Editing a nanobody against a lactococcin 972 family bacteriocin

The target was a lactococcin 972 family bacteriocin from Eubacteriales.

Target sequence: MNLKKIGAILTIGGMVISGSYATLSYADNEIGHGSEIITEQVTRKITSGNYDGGYWIRGKSDSNKVVSKYKHYTASKWRASTTNGTGSYHDGGWKTPDKNDNRSLSVSEKLTWTSSGVNKANYDYQK

Starting nanobody sequence: QVQLVESGGGLVQAGGTLKLSCAASGSTSGIIYMAWYRQAPGKQRELVASITDSGGTNYADSVKGRFTISKDNAENTLYLRMNSLKPEDTAVYYCKALVRLPGSEGVYWGQGTQVTVSS

Backbone model:
Amino acid sequence: MNLKKIGAILTIGGMVISGSYATLSYADNEIGHGSEIITEQVTRKITSGNYDGGYWIRGKSDSNKVVSKYKHYTASKWRASTTNGTGSYHDGGWKTPDKNDNRSLSVSEKLTWTSSGVNKANYDYQK
Amino acid sequence: QVQLVESGGGLVQAGGTLKLSCAASGSTSGIIYMAWYRQAPGKQRELVASITDSGGTNYADSVKGRFTISKDNAENTLYLRMNSLKPEDTAVYYCKALVRLPGSEGVYWGQGTQVTVSS
């Protein structure tokens, strides 16, 4: 039985699997980042759920856009972003809580999903 | 395993420009996140700027508009171009990388490079 060496300085976020994709995430005491490859599906599909203390919506829209929308429940700022197979990048900007601690989604939904290359949805936050 | 080596620090006058480099070696294909942190004497280490493998950047409010983070993937080198330097930018600057490659996962830090901004 072999034990893998892992750089165990920080807790590494888990993979959340649904269908034919893998979610990769990382967080420490200050920052967090998650990413998911958005693959071609038989039907266009948006998936949502809680990730790293936030709410993440991602997938491929009916209008063939790469989608990432994210808000964090406690962080001081958060952001959703996307890339497509041409290497283009878009993000919804960093969001912060308002004075009443209301939290809105950062939204990235401008890039056309491409059949070649890699399409990704991402989220980031800073505590 | 990943090794990070910073360079480019030094003494510079206020208003000046400096470019820091962080050369990454080893299992660099697994790097998904890189960042610059700094620590001034008597203060906590703070995030200055970060860049993800998708190219998304993040900046501390105190450096936004003055500092630019970038990465050369062919050279596996992280850069921080610092313009309009102020005395409060004086600190040891550290490079950080997050690696997700099996067998090498974790957070890696460089040894740091001193930046001193005078008058």

All structures, and all judgments of whether an edit helped, harmed or maintained binding, were computed rather than measured.

1. The first variant made the edits R100L/G106S in the nanobody's CDR3. R100 had rested against target L24, while G106 had no lasting contact with the target. The calculation disfavored the pair, so the starting sequence remained the working design. The variant could not be placed reliably on the target. Leucine might seem a natural partner for L24, but losing arginine's reach and charge, or glycine's flexibility, may have mattered more.

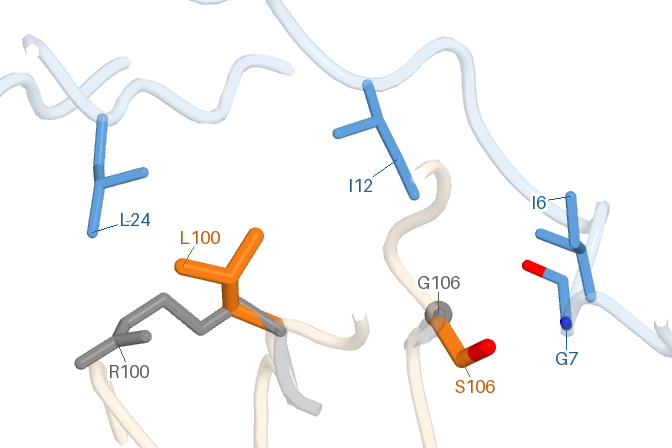
R100L/G106S near target I6, G7, I12 and L24, with old side chains in gray, new ones in orange and target residues in blue. Here and below, any dashes link polar atoms that lie close in one sampled model; the text goes by what most predictions agree on, which may be fewer bonds.

2. D53E/N58P altered CDR2, where D53 grazed target H33, and N58 hydrogen-bonded to target K77 and Q126 while lying against target W94. This variant was disfavored and set aside. No dependable binding geometry emerged. Proline cannot reproduce asparagine's hydrogen bonds and also constrains the backbone, a plausible cause, although the longer acid at position 53 may have contributed.

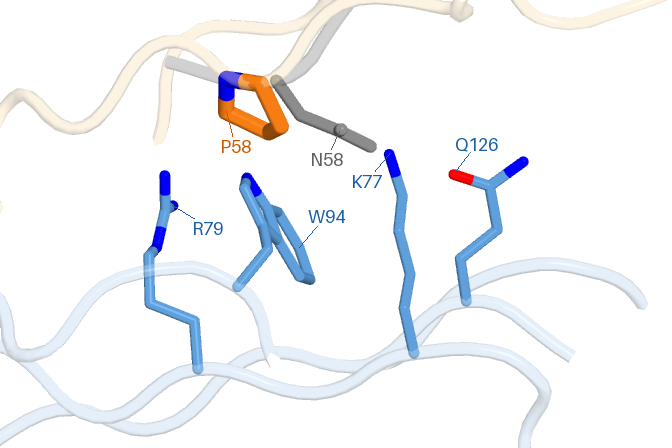
N58P with target K77, R79, W94 and Q126.

3. S54L/T57V replaced two CDR2 hydroxyl side chains with hydrophobic ones. S54 had donated or accepted a hydrogen bond with target N122, and the backbone of T57 had bonded to target R79. The calculation favored the working design over this variant, whose position on the target was uncertain. Leucine may have been too large for its site, or threonine's hydroxyl may have helped shape the loop.

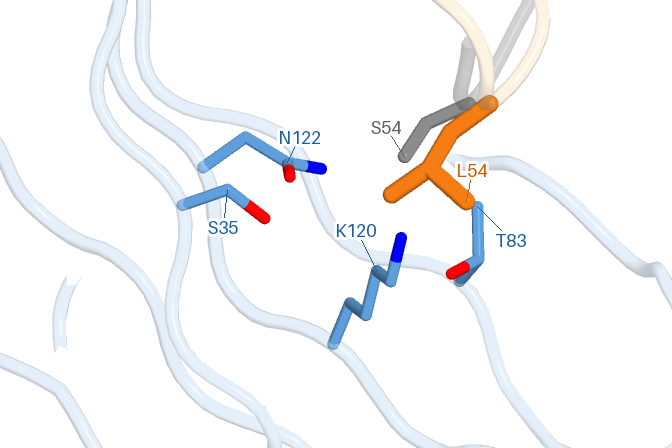
S54L with target S35, T83, K120 and N122.

4. In CDR3, K96M/V107F removed a lysine that formed a salt bridge with D28 in a target loop, and enlarged a valine that had no regular partner. The combination was disfavored, and neither edit was kept. The modelled complex was too uncertain to reveal new contacts. Methionine cannot pair with aspartate as lysine does, which could account for the result, as could the added bulk of phenylalanine.

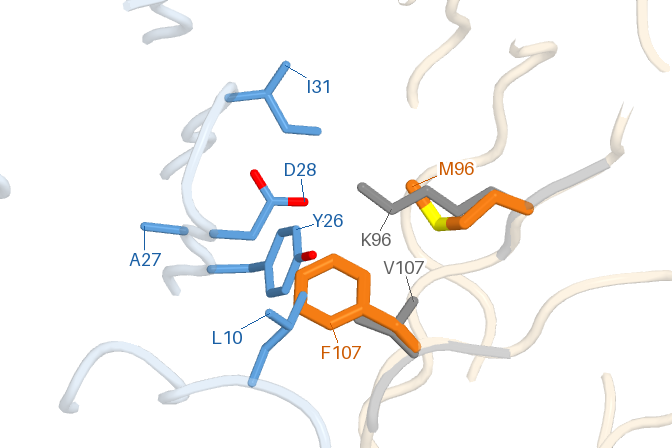
K96M/V107F with target L10, Y26, A27, D28 and I31.

5. G56W/G103E gave side chains to two binder glycines. G56 in CDR2 had brushed target R79 and Y89, whereas G103 in CDR3 made no persistent contact. Disfavored by the calculation, the variant was dropped. It had no well-defined binding mode. Tryptophan may have found too little room beside the target's strands, and either loop may have needed a bend that glycine makes easily.

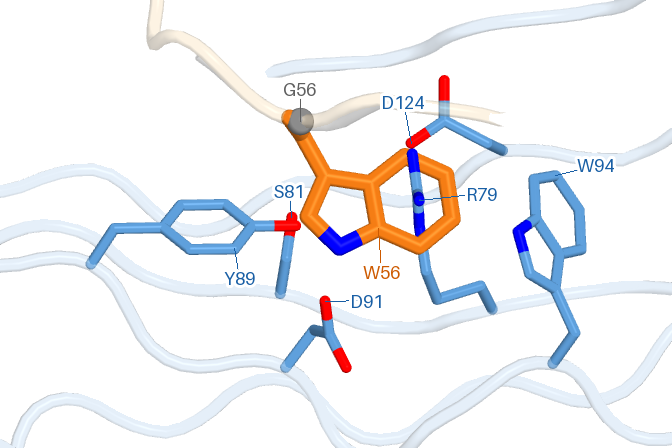
G56W with target R79, S81, Y89 and W94.

6. Y33N/Y59E exchanged two binder tyrosines for smaller polar residues. Y33 in CDR1 had pressed against target I31, and Y59 in CDR2 had hydrogen-bonded through its backbone to target K77. The calculation disfavored these edits, leaving the working design unchanged. No trustworthy arrangement was predicted. Asparagine probably covered the hydrophobic I31 less well than an aromatic ring, but its effect could not be separated from that of the glutamate.

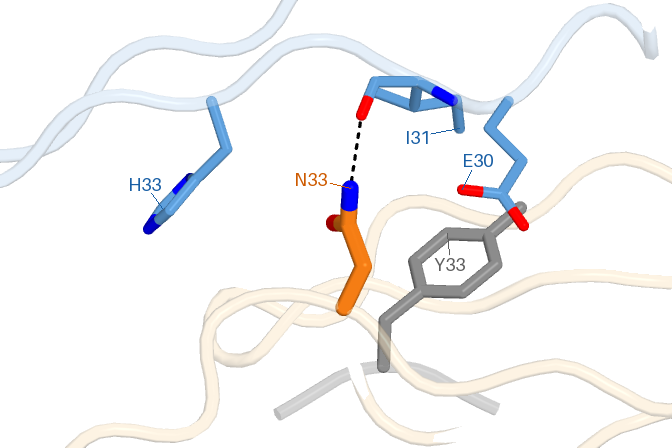
Y33N with target E30, I31 and H33.

7. S50N/S54V changed two CDR2 serines. S50 had no consistent contact with the target, and S54 made the hydrogen bond to target N122. The calculation strongly favored this variant, and it became the working design. The nanobody shifted on the target: binder N50 now lay against target I31, binder V54 fitted against target T83 and N122, and the unedited binder D53 gained a hydrogen bond to target H33. Compact, branched valine may suit this strand surface better than serine or the longer leucine of variant 3. The gain belonged to the pair, however, since neither edit was tried alone.

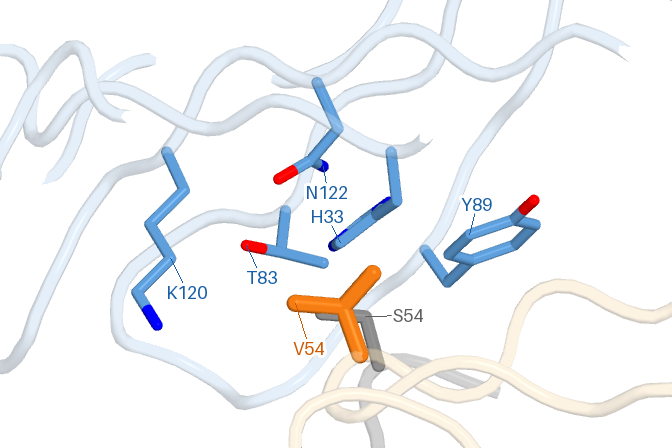
S54V with target H33, T83, Y89, K120 and N122.

8. V54Q/Y59W enlarged two CDR2 residues. V54 had sat against target T83 and N122, and Y59 still made its backbone hydrogen bond to target K77. The variant was strongly disfavored and was discarded. With no credible complex to inspect, the cause remained open. A long, polar glutamine may have spoiled the close fit of valine, and tryptophan may have added a cost of its own.

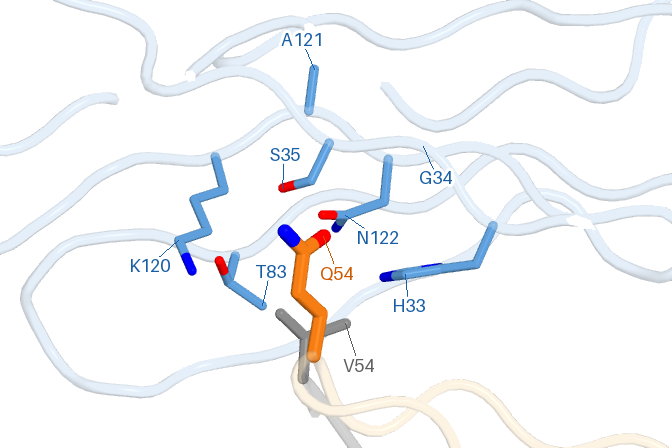
V54Q with target H33, T83, K120 and N122.

9. I32E/S104G combined edits in CDR1 and CDR3. Binder I32 had leaned on target Y26, while binder S104 had no stable partner. By a wide margin, the calculation favored keeping the working design. The variant found no convincing position on the target. A likely explanation is that glutamate, which is costly to remove from water, made a poor substitute for a hydrophobic side chain against an aromatic ring, though S104G could also have played a part.

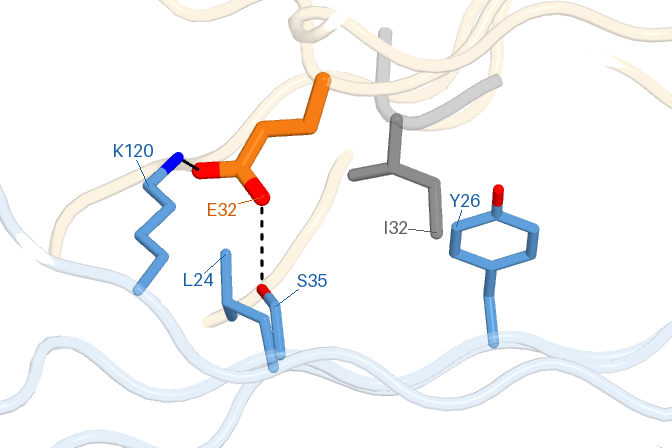
I32E with target L24, Y26, S35 and K120.

10. S104G/G106N added one glycine to CDR3 and removed another. S104 lacked a lasting contact, and G106 only skimmed target G7. This pair was disfavored and was not carried forward. The nanobody moved on the target and its Y33 came against target Y26, but neither new residue made a persistent contact. The contacts did not explain the result.

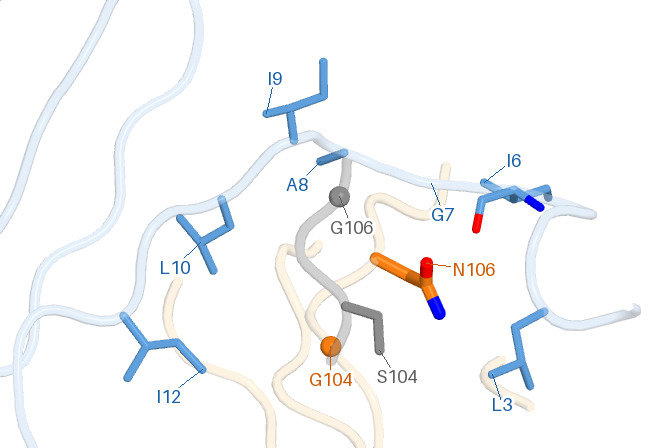
S104G/G106N with target I6, G7, A8, I9 and L10.

11. I32E/G106N recombined two earlier edits, replacing the CDR1 isoleucine that met target Y26 and the CDR3 glycine that grazed target G7. The calculation strongly disfavored it, and the working design stood. As in variant 9, no reliable complex was obtained. Both variants contained I32E, while their other edits together had cost less in variant 10. That pattern pointed to glutamate at position 32 as the likelier cause, without isolating it.

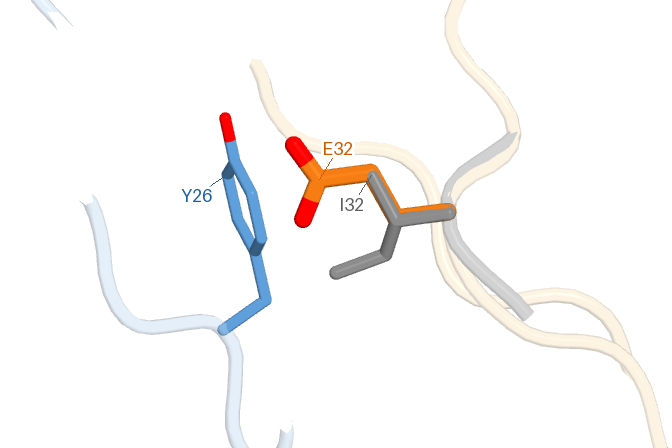
I32E with target Y26.

12. G30A/Y59W changed a CDR1 glycine with no regular target contact and the CDR2 tyrosine whose backbone bonded to target K77. The result was disfavored, so both edits were left behind. A30 remained without a partner, and W59 kept the backbone bond. As the nanobody shifted, its E105 met target Y26 and its K64 moved away from the similarly charged target K77, but its V54 lost contact with target N122. That loss may have outweighed the gains. The penalty was smaller than in variant 8, suggesting that V54Q had added to the damage there.

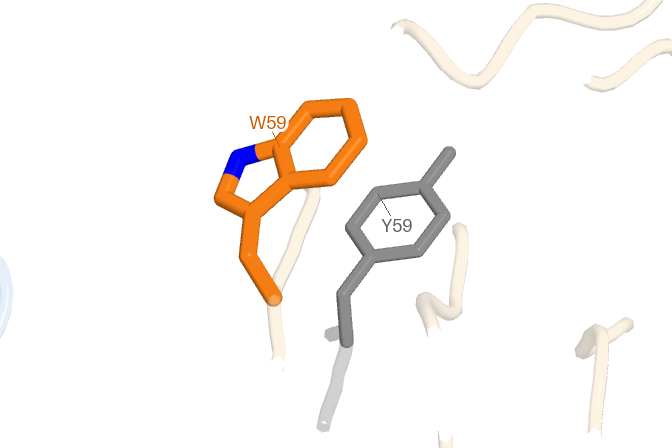
Y59W, with no target residue near enough to be drawn.

13. Y59V/G106N put a smaller side chain at the CDR2 position that bonded through its backbone to target K77, and asparagine at the CDR3 position that brushed target G7. This variant was strongly favored by the calculation and became the working design. V59 made only glancing contact with target K77, and N106 had no lasting partner. The nanobody shifted, however, and its R100 gained a hydrogen bond to the backbone of target H33. The benefit may therefore have been indirect, through how the nanobody sat on the target. G106N had appeared in two disfavored variants and Y59V was never tried alone, so neither could take sole credit.

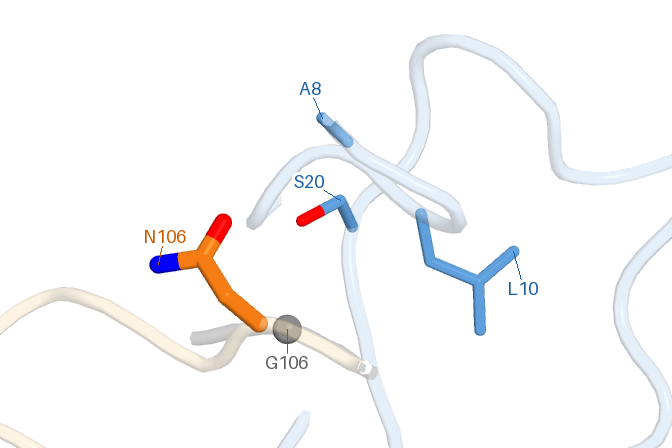
G106N with target A8, L10 and S20.

14. S104D/N106D placed two aspartates in CDR3, at positions that had no persistent contact with the target. The calculation disfavored the pair heavily, and it was rejected. The binding geometry became uncertain, and the old contacts offered no explanation. Neighboring negative charges may have repelled each other and reshaped the loop that carried R100.

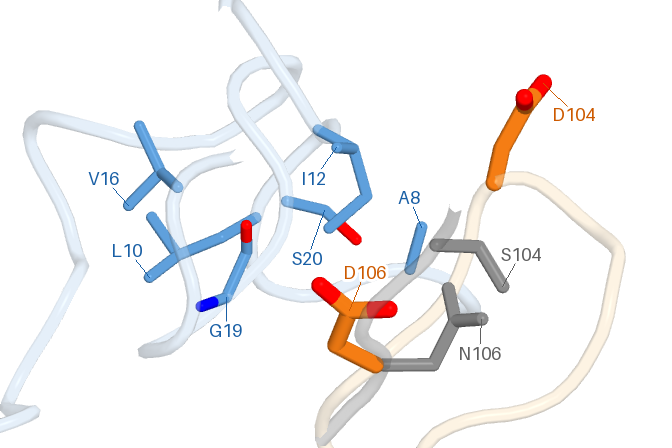
S104D/N106D with target A8, L10, I12, V16 and S20.

15. D53M/V107P replaced the CDR2 aspartate that hydrogen-bonded to target H33 and a CDR3 valine that lightly touched target S18. The variant was strongly disfavored, and the working design was retained. No dependable placement was predicted. Methionine probably could not preserve the bond to H33, and proline may have distorted the base of CDR3. Either change might have been enough.

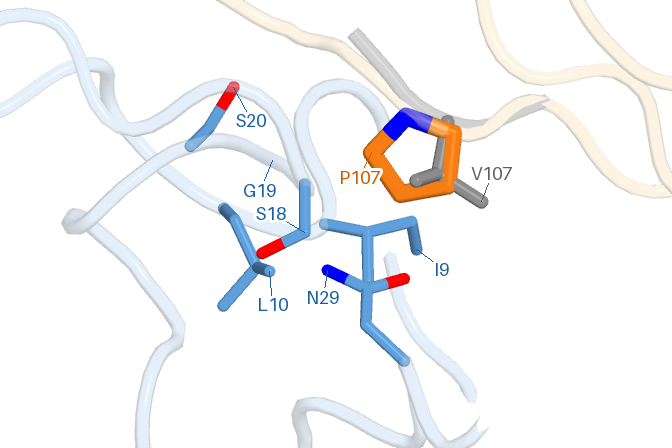
V107P with target I9, L10, S18, G19 and S20.

The best design overall was variant 13, which carried S50N/S54V/Y59V/G106N. The calculation strongly favored it over the starting nanobody, and its interface was predicted with confidence.

Final nanobody sequence: QVQLVESGGGLVQAGGTLKLSCAASGSTSGIIYMAWYRQAPGKQRELVANITDVGGTNVADSVKGRFTISKDNAENTLYLRMNSLKPEDTAVYYCKALVRLPGSENVYWGQGTQVTVSS

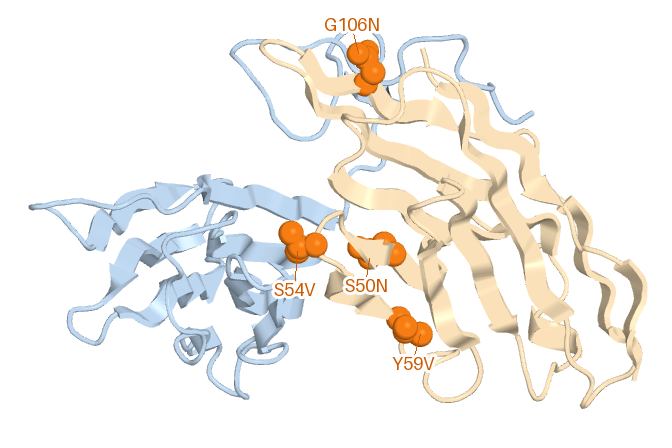
The whole final complex, with the target in pale blue, the nanobody in pale orange and the side chains of S50N/S54V/Y59V/G106N as orange spheres.

The predictions favored a binder that gathered around target I31 and H33 and laid CDR2 across the target's strands. Target I31 was covered by the binder's aromatic Y33 and its N50. Target H33 was flanked by binder I32 and T52, with hydrogen bonds from binder D53 and, to its backbone, from binder R100. A compact hydrophobic residue at binder position 54 suited target T83 and N122. Farther along CDR2, the backbone of T57 held target R79, while the amide-bearing N58 bonded to target K77 and Q126 and rested on target W94. Binder V59 and N106 were favored together, despite little direct contact.

Because edits came in pairs, what to avoid remained an inference. The predictions went against binders with an acid at position 32, a small polar residue at 33, longer side chains at 53 or 54, tryptophan at 56 or 59, proline at 58 or 107, or added acids in CDR3. They favored keeping the hydrophobic cover and hydrogen bonds around target I31 and H33, and adding contact with side chains of modest size.